Variants of a minibinder against a bacterial YbaK domain protein

The target is a bacterial YbaK/aminoacyl-tRNA synthetase-associated domain-containing protein.

Target sequence: MLTLDELAELLINSECDYEIIEHDKPILKTDDANEYFDSSKAAPVFIVKTEKGFYALVASNQYNRFDFKKLALDSGFSKIKLADKSDVLKVTGYEVGTVPLIGHNLPCLFDSKLLDFTYIYGGTGDKYHTLKIAPQDILRLNKNVLEIEI

Starting binder sequence: HVEVTEEQLRELYDRFKAAMGGEGYFEGLSALQIAVYFETYLEEKAGLSEEELKAFRALMNQYTPDQLVEKLEQ

In silico complex, binder last:
């Protein structure tokens, strides 16, 4: 688990063009996000449980629902399901809704649609801060990234 | 051919909230996260037939996650 200062240092040392956006409330819905950034470019991180362990699913914000059965079949897994809230905390050290784009130390399932954006907006580990970063840097800085189509 | 109603969906949502331990579970969750957890509940715990599940998904798909959660919380 990284503090905001540790995350910022990681990003500086990795030569990322990034911004950390402070907001005075947690981002829980589209209207909250749009006060601070373009919510259509948000990249929420979901922790999923698979037969191969836990993965960070980095998804674009253009889906109302996920078909995890189809995602599993298309991605070469037998089973994918959303990790429950206690598992997210235990596995990552972050609370659900705060899991950062970088620093969770899990393998990733990365939604290739995110690569259509110059910058995406996602978690920092802190509910009052959002990370603006190029999606290519998320691919570069995370381990074992599998690009997927959702 | 199975028909479902928004009132039935709300009853399932209330059961889902109770199954997760009440309102405190949802603190800090976005509408999208809540919608994804709710659909998982419908698939795994709600005791629905395949046709009922299909019908409720179709009903839920008429709404964005924000709209769905706002509607069901009323």
């Amino acid at each position: 688990m990284l503090t905001l200062d540790e995350l910022a240092e990681l990003l500086i040392n990795s030569e990322c063009d990034y911004e950390i956006i402070e907001h005075d409330k947690p981002i829980l819905k589209t209207d909250d996000a749009n006060e601070y950034f373009d919510s259509s470019k948000a990249a929420p991180v979901f922790i999923v449980k698979t037969e191969k362990g836990f993965y960070a699913l980095v998804a674009s914000n253009q889906y109302n629902r996920f078909d995890f059965k189809k995602l599993a079949l298309d991605s070469g897994f037998s089973k994918i399901k959303l990790a429950d809230k206690s598992d997210v905390l235990k596995v990552t050290g972050y609370e659900v809704g705060t899991v950062p784009l970088i620093g969770h130390n899990l393998p990733c399932l990365f939604d290739s649609k995110l690569l259509d954006f110059t910058y995406i907006y996602g978690g920092t580990g802190d509910k009052y801060h959002t990370l603006k970063i190029a999606p290519q840097d998320i691919l570069r800085l995370n381990k074992n990234v599998l690009e997927i189509e959702i | 051919h199975v028909e479902v109603t928004e009132e039935q969906l709300r009853e399932l949502y209330d059961r889902f909230k109770a199954a997760m331990g009440g309102e405190g579970y949802f603190e800090g969750l976005s509408a999208l996260q809540i919608a994804v957890y709710f659909e998982t509940y419908l698939e795994e715990k709600a005791g629905l037939s395949e046709e009922e599940l299909k019908a409720f998904r179709a009903l839920m798909n008429q709404y964005t996650p924000d709209q769905l959660v706002e509607k069901l919380e009323q």

All structures and binding outcomes here are computed predictions, not measurements.

The first variant, A35→E in helix 2 of the binder, scores about level with the starting design. The alanine only grazes target R65, whereas the glutamate lies against that arginine and forms a salt bridge with it. The charges are complementary, but the pairing may repay little more than the cost of taking both groups out of water. The starting design remains the current lead.

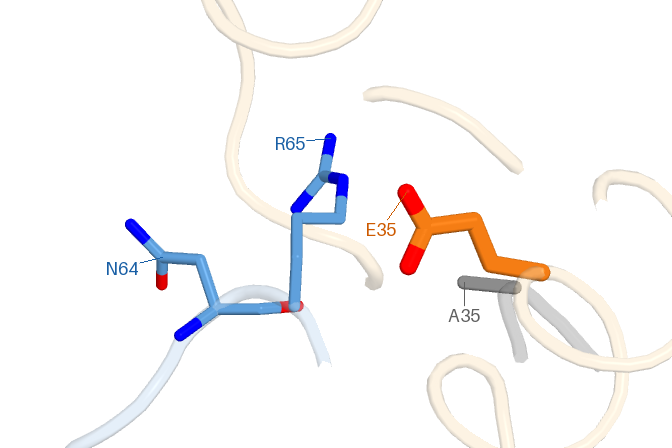
Binder mutation A35→E beside target N64 and R65, with the old side chain in gray, the new one in orange and target residues in blue. Dashes in these pictures mark polar contacts in a single prediction; the text follows the consensus of the predictions, so the two can differ.

N61→E, in helix 3, is predicted to be neutral. The asparagine sits at the fringe of target N64 and R65, and the glutamate makes closer contact with R65, including a salt bridge. An acid offered to this arginine from a different helix thus brings no clear benefit either, and N61 stays.

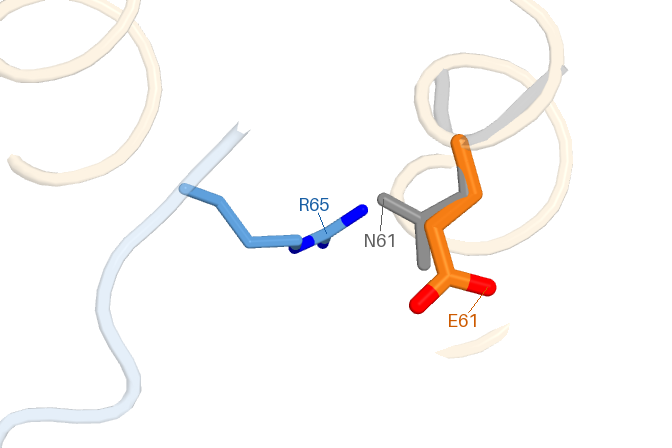
Binder mutation N61→E, shown with target R65.

E39→D, in helix 2, ranks far higher than the current lead. The glutamate only brushes target R65 and F66, while the aspartate, one methylene shorter, rests against R65. Nearby, binder L32 gains contact with target P44, binder Y37 reaches target V96, and binder V36 trades target F68 for F46. Since the charge is the same, the gain plausibly comes from a shorter side chain letting helix 2 settle better onto the target's nonpolar surface. This variant becomes the current lead.

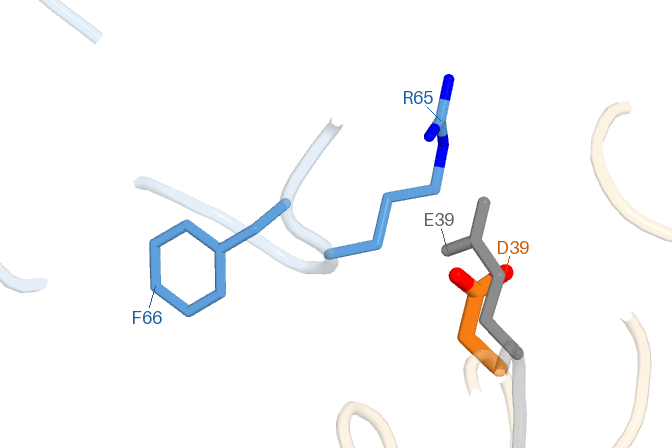
Binder mutation E39→D, shown with target R65 and F66.

With D66→E in helix 4, predicted binding is reduced. Like the aspartate, the glutamate lies against target K29 and hydrogen bonds to both the backbone and side chain of target T30. The losses appear elsewhere, as binder L32 leaves target P44 and binder T40 leaves target L82. Keeping the same hydrogen bonds with a longer side chain may push the binder out of its preferred seat. The mutation is dropped.

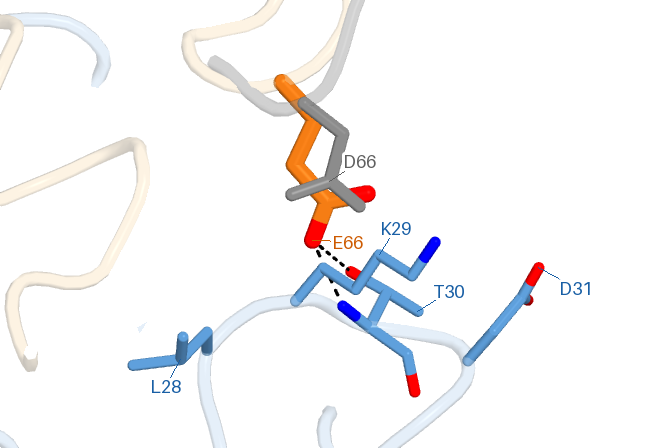
Binder mutation D66→E near target L28, K29, T30 and D31.

At the same position, D66→W scores far below the current lead. The tryptophan makes only glancing contact with target T30, giving up the hydrogen bonds there and the packing against target K29. Binder S30 also loses target L28, and a new salt bridge between binder E27 and target K127 does not compensate. An indole cannot accept hydrogen bonds as a carboxylate does, which probably makes it a poor match for this site.

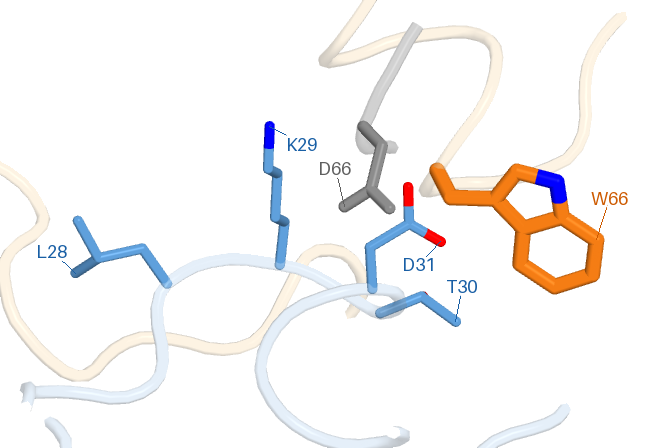
Binder mutation D66→W near target L28, K29, T30 and D31.

D66→Y is predicted to be strongly deleterious. The tyrosine still touches target K29 but has no hydrogen bonds to target T30. Target L28 loses both its contact with binder S30 and its backbone-to-backbone hydrogen bond with binder A31. Taken together, the substitutions suggest that position 66 needs both the carboxylate and the short reach of aspartate, so D66 is retained.

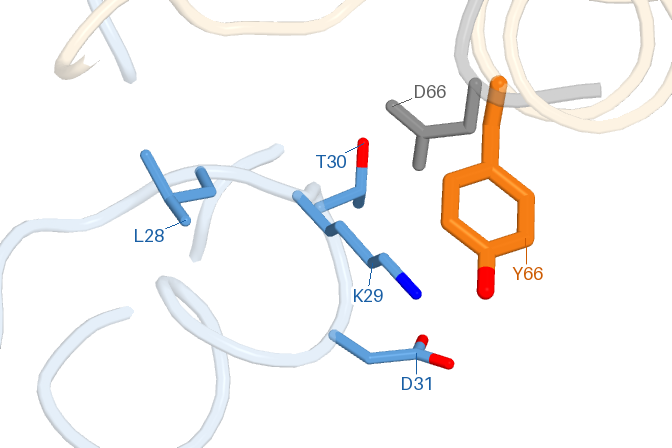
Binder mutation D66→Y near target L28, K29, T30 and D31.

R57→K, in helix 3, ranks lower. Binder R57 lies against target R65 despite their like charges, an arrangement that the flat guanidinium groups of arginines can allow. The lysine finds no lasting partner on the target. Binder M60 picks up packing and a backbone hydrogen bond with R65, and binder V36 regains target F68, but binder T40 comes off target L82. The arginine contact seems more useful than charge alone would suggest, and R57 stays.

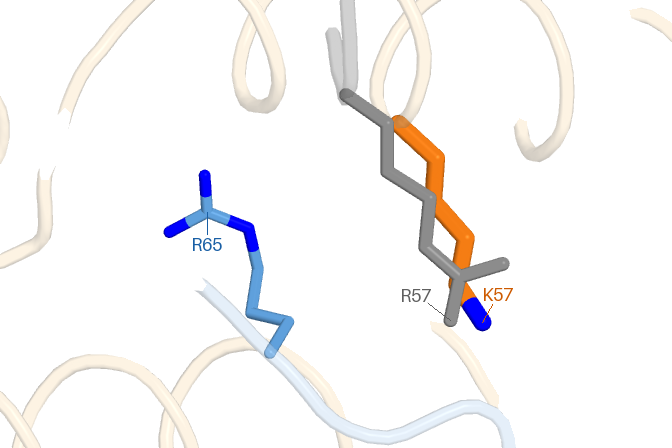
Binder mutation R57→K, shown with target R65.

V36→F, in helix 2, leaves predicted binding essentially unchanged. The valine sits among target F46, F66 and L82. The phenylalanine keeps F46 and F66 and extends to target N64 and R65, but gives up L82. Binder T40 also loses L82, while binder Q33 gains target V96. The larger ring appears to redistribute the packing without improving it, and the current lead keeps valine.

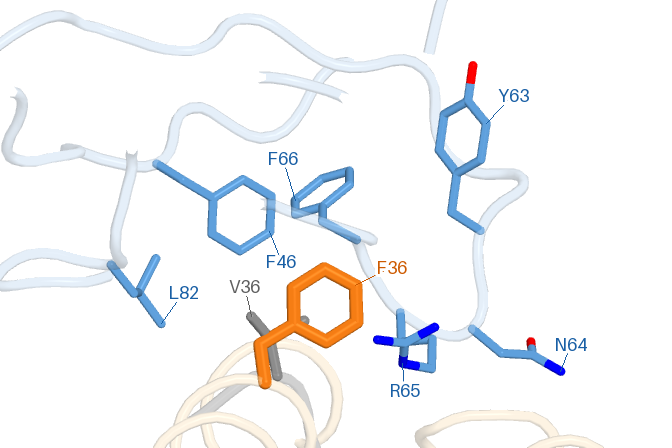
Binder mutation V36→F among target F46, Y63, N64, R65, F66 and L82.

L29→K, in the loop before helix 2, sharply reduces predicted binding. Both side chains lie against target V96, but the variant loses the hydrogen bond between the backbone of binder Y25 and target K85. A likely reading is that a charged group is costly beside the nonpolar valine and unsettles the binder loop, even though the contact itself survives. The mutation is not kept.

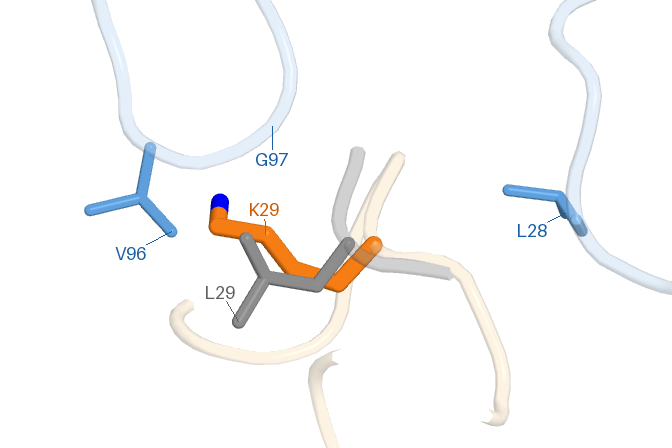
Binder mutation L29→K near target L28, V96 and G97.

Y63→I, in the binder loop between helices 3 and 4, is predicted to be neutral. The tyrosine hardly reaches target N64, and with isoleucine the backbone at this position hydrogen bonds to that asparagine. Neither side chain packs appreciably against the target, which may be why the exchange matters so little. The current lead is unchanged.

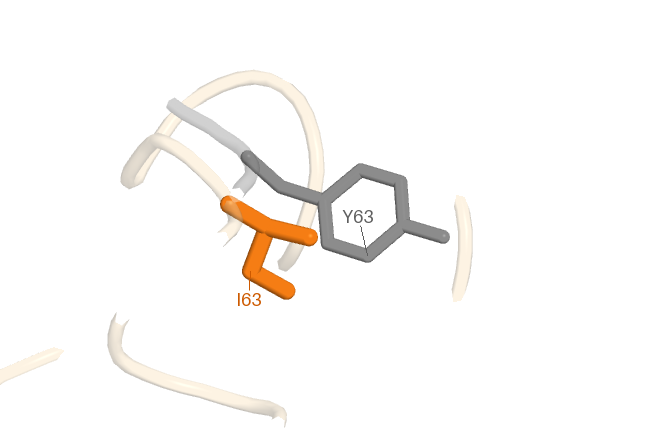
Binder mutation Y63→I, with no target residue close enough to be drawn.

Back in helix 2, A35→L scores below the current lead. The alanine now lightly touches target N64, whereas the leucine holds no consistent target contact. Binder L32 shifts from target P44 to N64, binder V36 gains target F68, and binder T40 loses target L82. Glutamate is tolerated here in the starting design, so size alone is an unlikely cause. The branched leucine may disturb the seating of the helix while adding nothing of its own, and A35 stays.

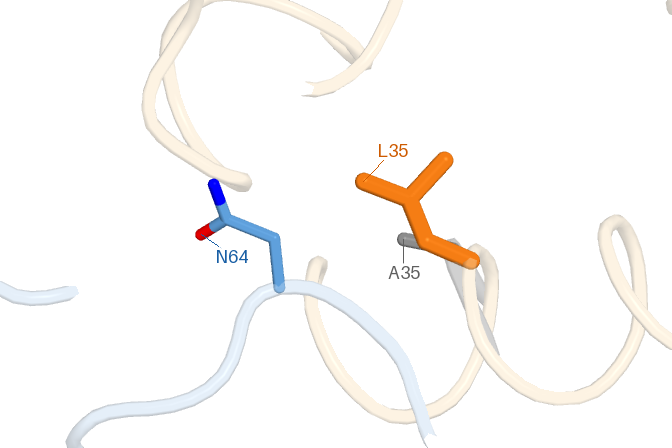
Binder mutation A35→L, shown with target N64.

E44→D, farther along helix 2, ranks alongside the current lead. The glutamate forms a salt bridge with target K81, which the shorter aspartate does not maintain. Losing it has no evident cost, as might be expected of an ion pair that competes with water. The mutation is not carried forward.

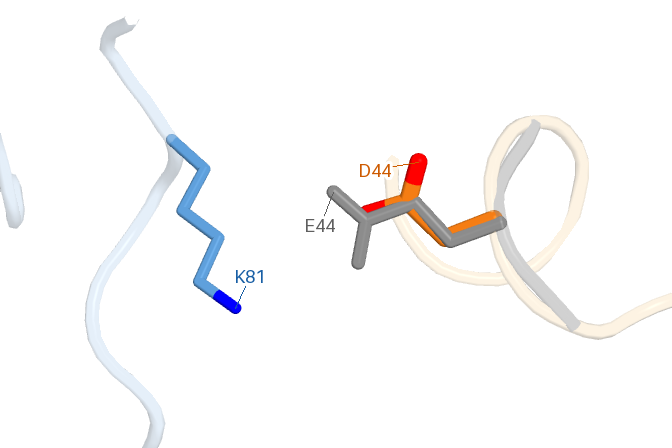
Binder mutation E44→D, shown with target K81.

For T40→K, also in helix 2, predicted binding is about the same. The lysine preserves the threonine's packing against target L82 and adds a hydrogen bond to the L82 backbone and a salt bridge with target D84. It also brings its positive charge near target K81, while binder E44 ends up near the like-charged D84. These attractions and repulsions may roughly cancel, and T40 is retained.

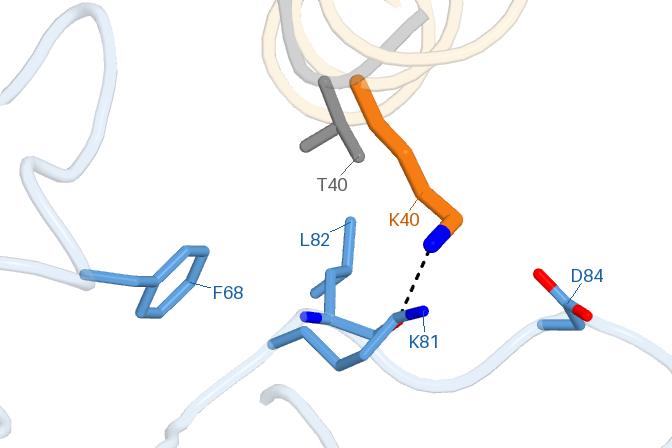
Binder mutation T40→K among target F68, K81, L82 and D84.

Y37→L, in helix 2, ranks far lower. The tyrosine spans target L82 and V96 and hydrogen bonds to the backbone of target A83, and of these the leucine keeps only L82. Binder L32, V36 and T40 also lose target P44, F46 and L82, respectively, although V36 gains target F68. The tyrosine probably anchors the helix through its long ring and hydroxyl, though this mutation cannot separate their contributions. Y37 stays.

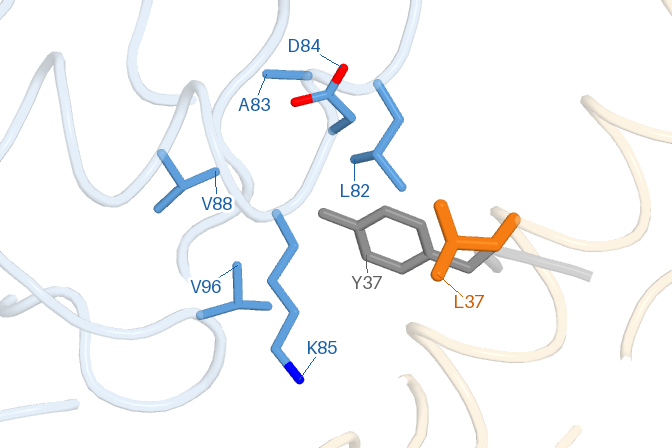
Binder mutation Y37→L among target L82, A83, D84, K85, V88 and V96.

R57→Y, in helix 3, is predicted to be deleterious. The tyrosine takes over the arginine's packing against target R65 without the like charge, and binder N61 gains a hydrogen bond to R65. In helix 2, however, binder L32 loses target P44, binder Y37 loses target V96, and binder V36 moves from target F46 back to F68. This reverses the packing gained with E39→D. Both replacements of R57 cost contacts in helix 2, suggesting that the arginine helps position the binder, and it is kept.

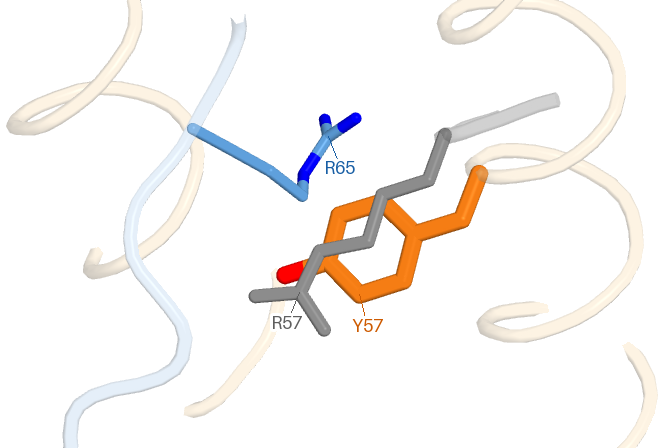
Binder mutation R57→Y, shown with target R65.

Y25→A, in the loop after helix 1, scores above the current lead. The tyrosine lies against target K85 and hydrogen bonds to its backbone, while the binder's own backbone at this position also bonds to K85. With alanine, only that last interaction remains. The contacts do not explain the improvement, though a small residue might let the loop sit with less strain. The variant, carrying E39→D + Y25→A, becomes the current lead.

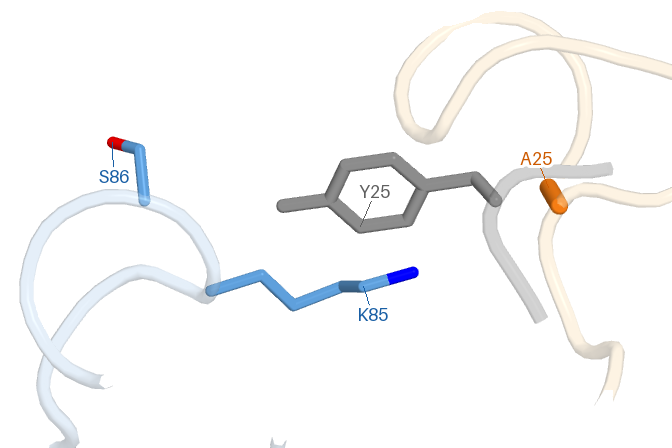
Binder mutation Y25→A near target K85 and S86.

E43→D, in helix 2, is predicted to be neutral. The glutamate only skims target K69, and the aspartate has no persistent contact with the target. There seems to be little to lose at this peripheral position, and the current lead keeps E43.

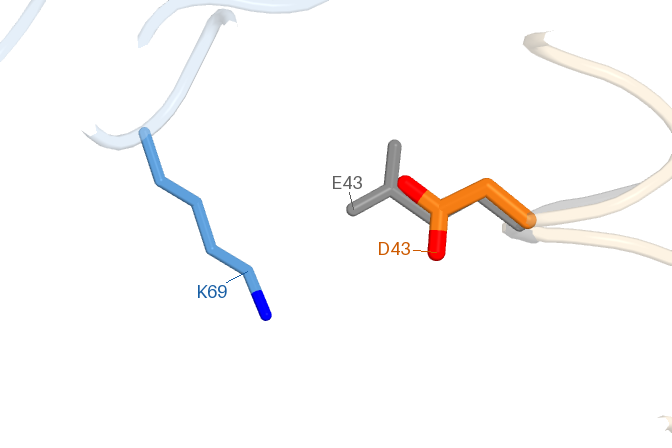
Binder mutation E43→D, shown with target K69.

With L29→M, in the loop before helix 2, predicted binding is improved. The methionine rests against target V96 as the leucine does, and binder Q33 now hydrogen bonds to the backbone of target V45 and contacts target G97. Methionine is unbranched and flexible but, unlike lysine, uncharged, so it may preserve the nonpolar contact while leaving Q33 room to settle. The mutation is carried forward.

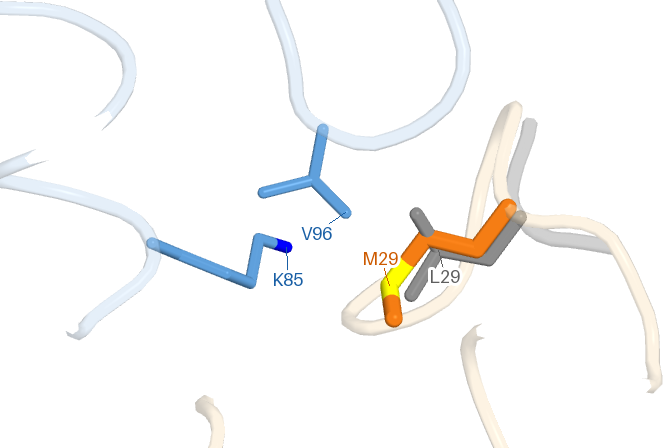
Binder mutation L29→M near target K85 and V96.

The best design overall is Y25→A + L29→M + E39→D. It ranks far higher than the starting design, and its interface is predicted with confidence.

Final binder sequence: HVEVTEEQLRELYDRFKAAMGGEGAFEGMSALQIAVYFDTYLEEKAGLSEEELKAFRALMNQYTPDQLVEKLEQ

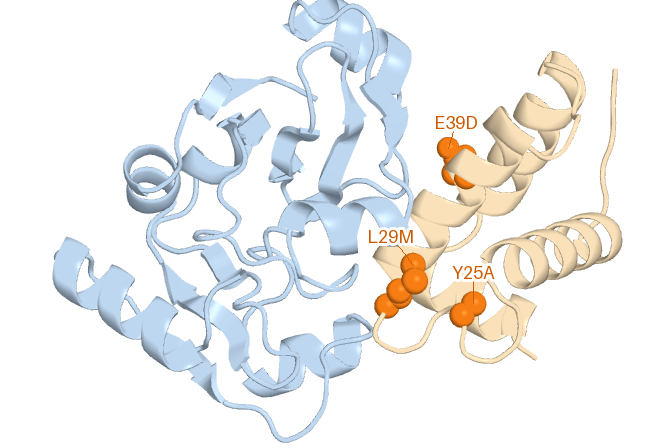
The whole final complex, with the target in pale blue, the binder in pale orange and the side chains changed by Y25→A + L29→M + E39→D as orange spheres.

For this target, the predictions favor a binder whose helix 2 sits closely on the nonpolar surface formed by target P44, F46, F66, L82 and V96. Binder L32, Q33, V36, Y37 and T40 make up that face. Position 37 favors tyrosine, which both packs and bonds to the target backbone, while position 36 accepts valine or phenylalanine and position 40 threonine or lysine. In the preceding loop, position 29 favors an uncharged, nonpolar side chain, with methionine ahead of leucine, and position 25 does better with a small alanine that keeps the backbone bond to target K85.

Around this core, the predictions favor short aspartates at binder position 39, against target R65, and position 66, hydrogen bonded to target T30. They also favor arginine at binder position 57, and the best design preserves the backbone pairing of binder A31 with target L28. The changes to avoid are lysine at 29, leucine at 35 or 37, lysine or tyrosine at 57, and longer or aromatic side chains at 66. Added salt bridges from positions 35, 40 or 61 bring no clear predicted gain, so the fit of a side chain appears to matter more here than extra charge pairing.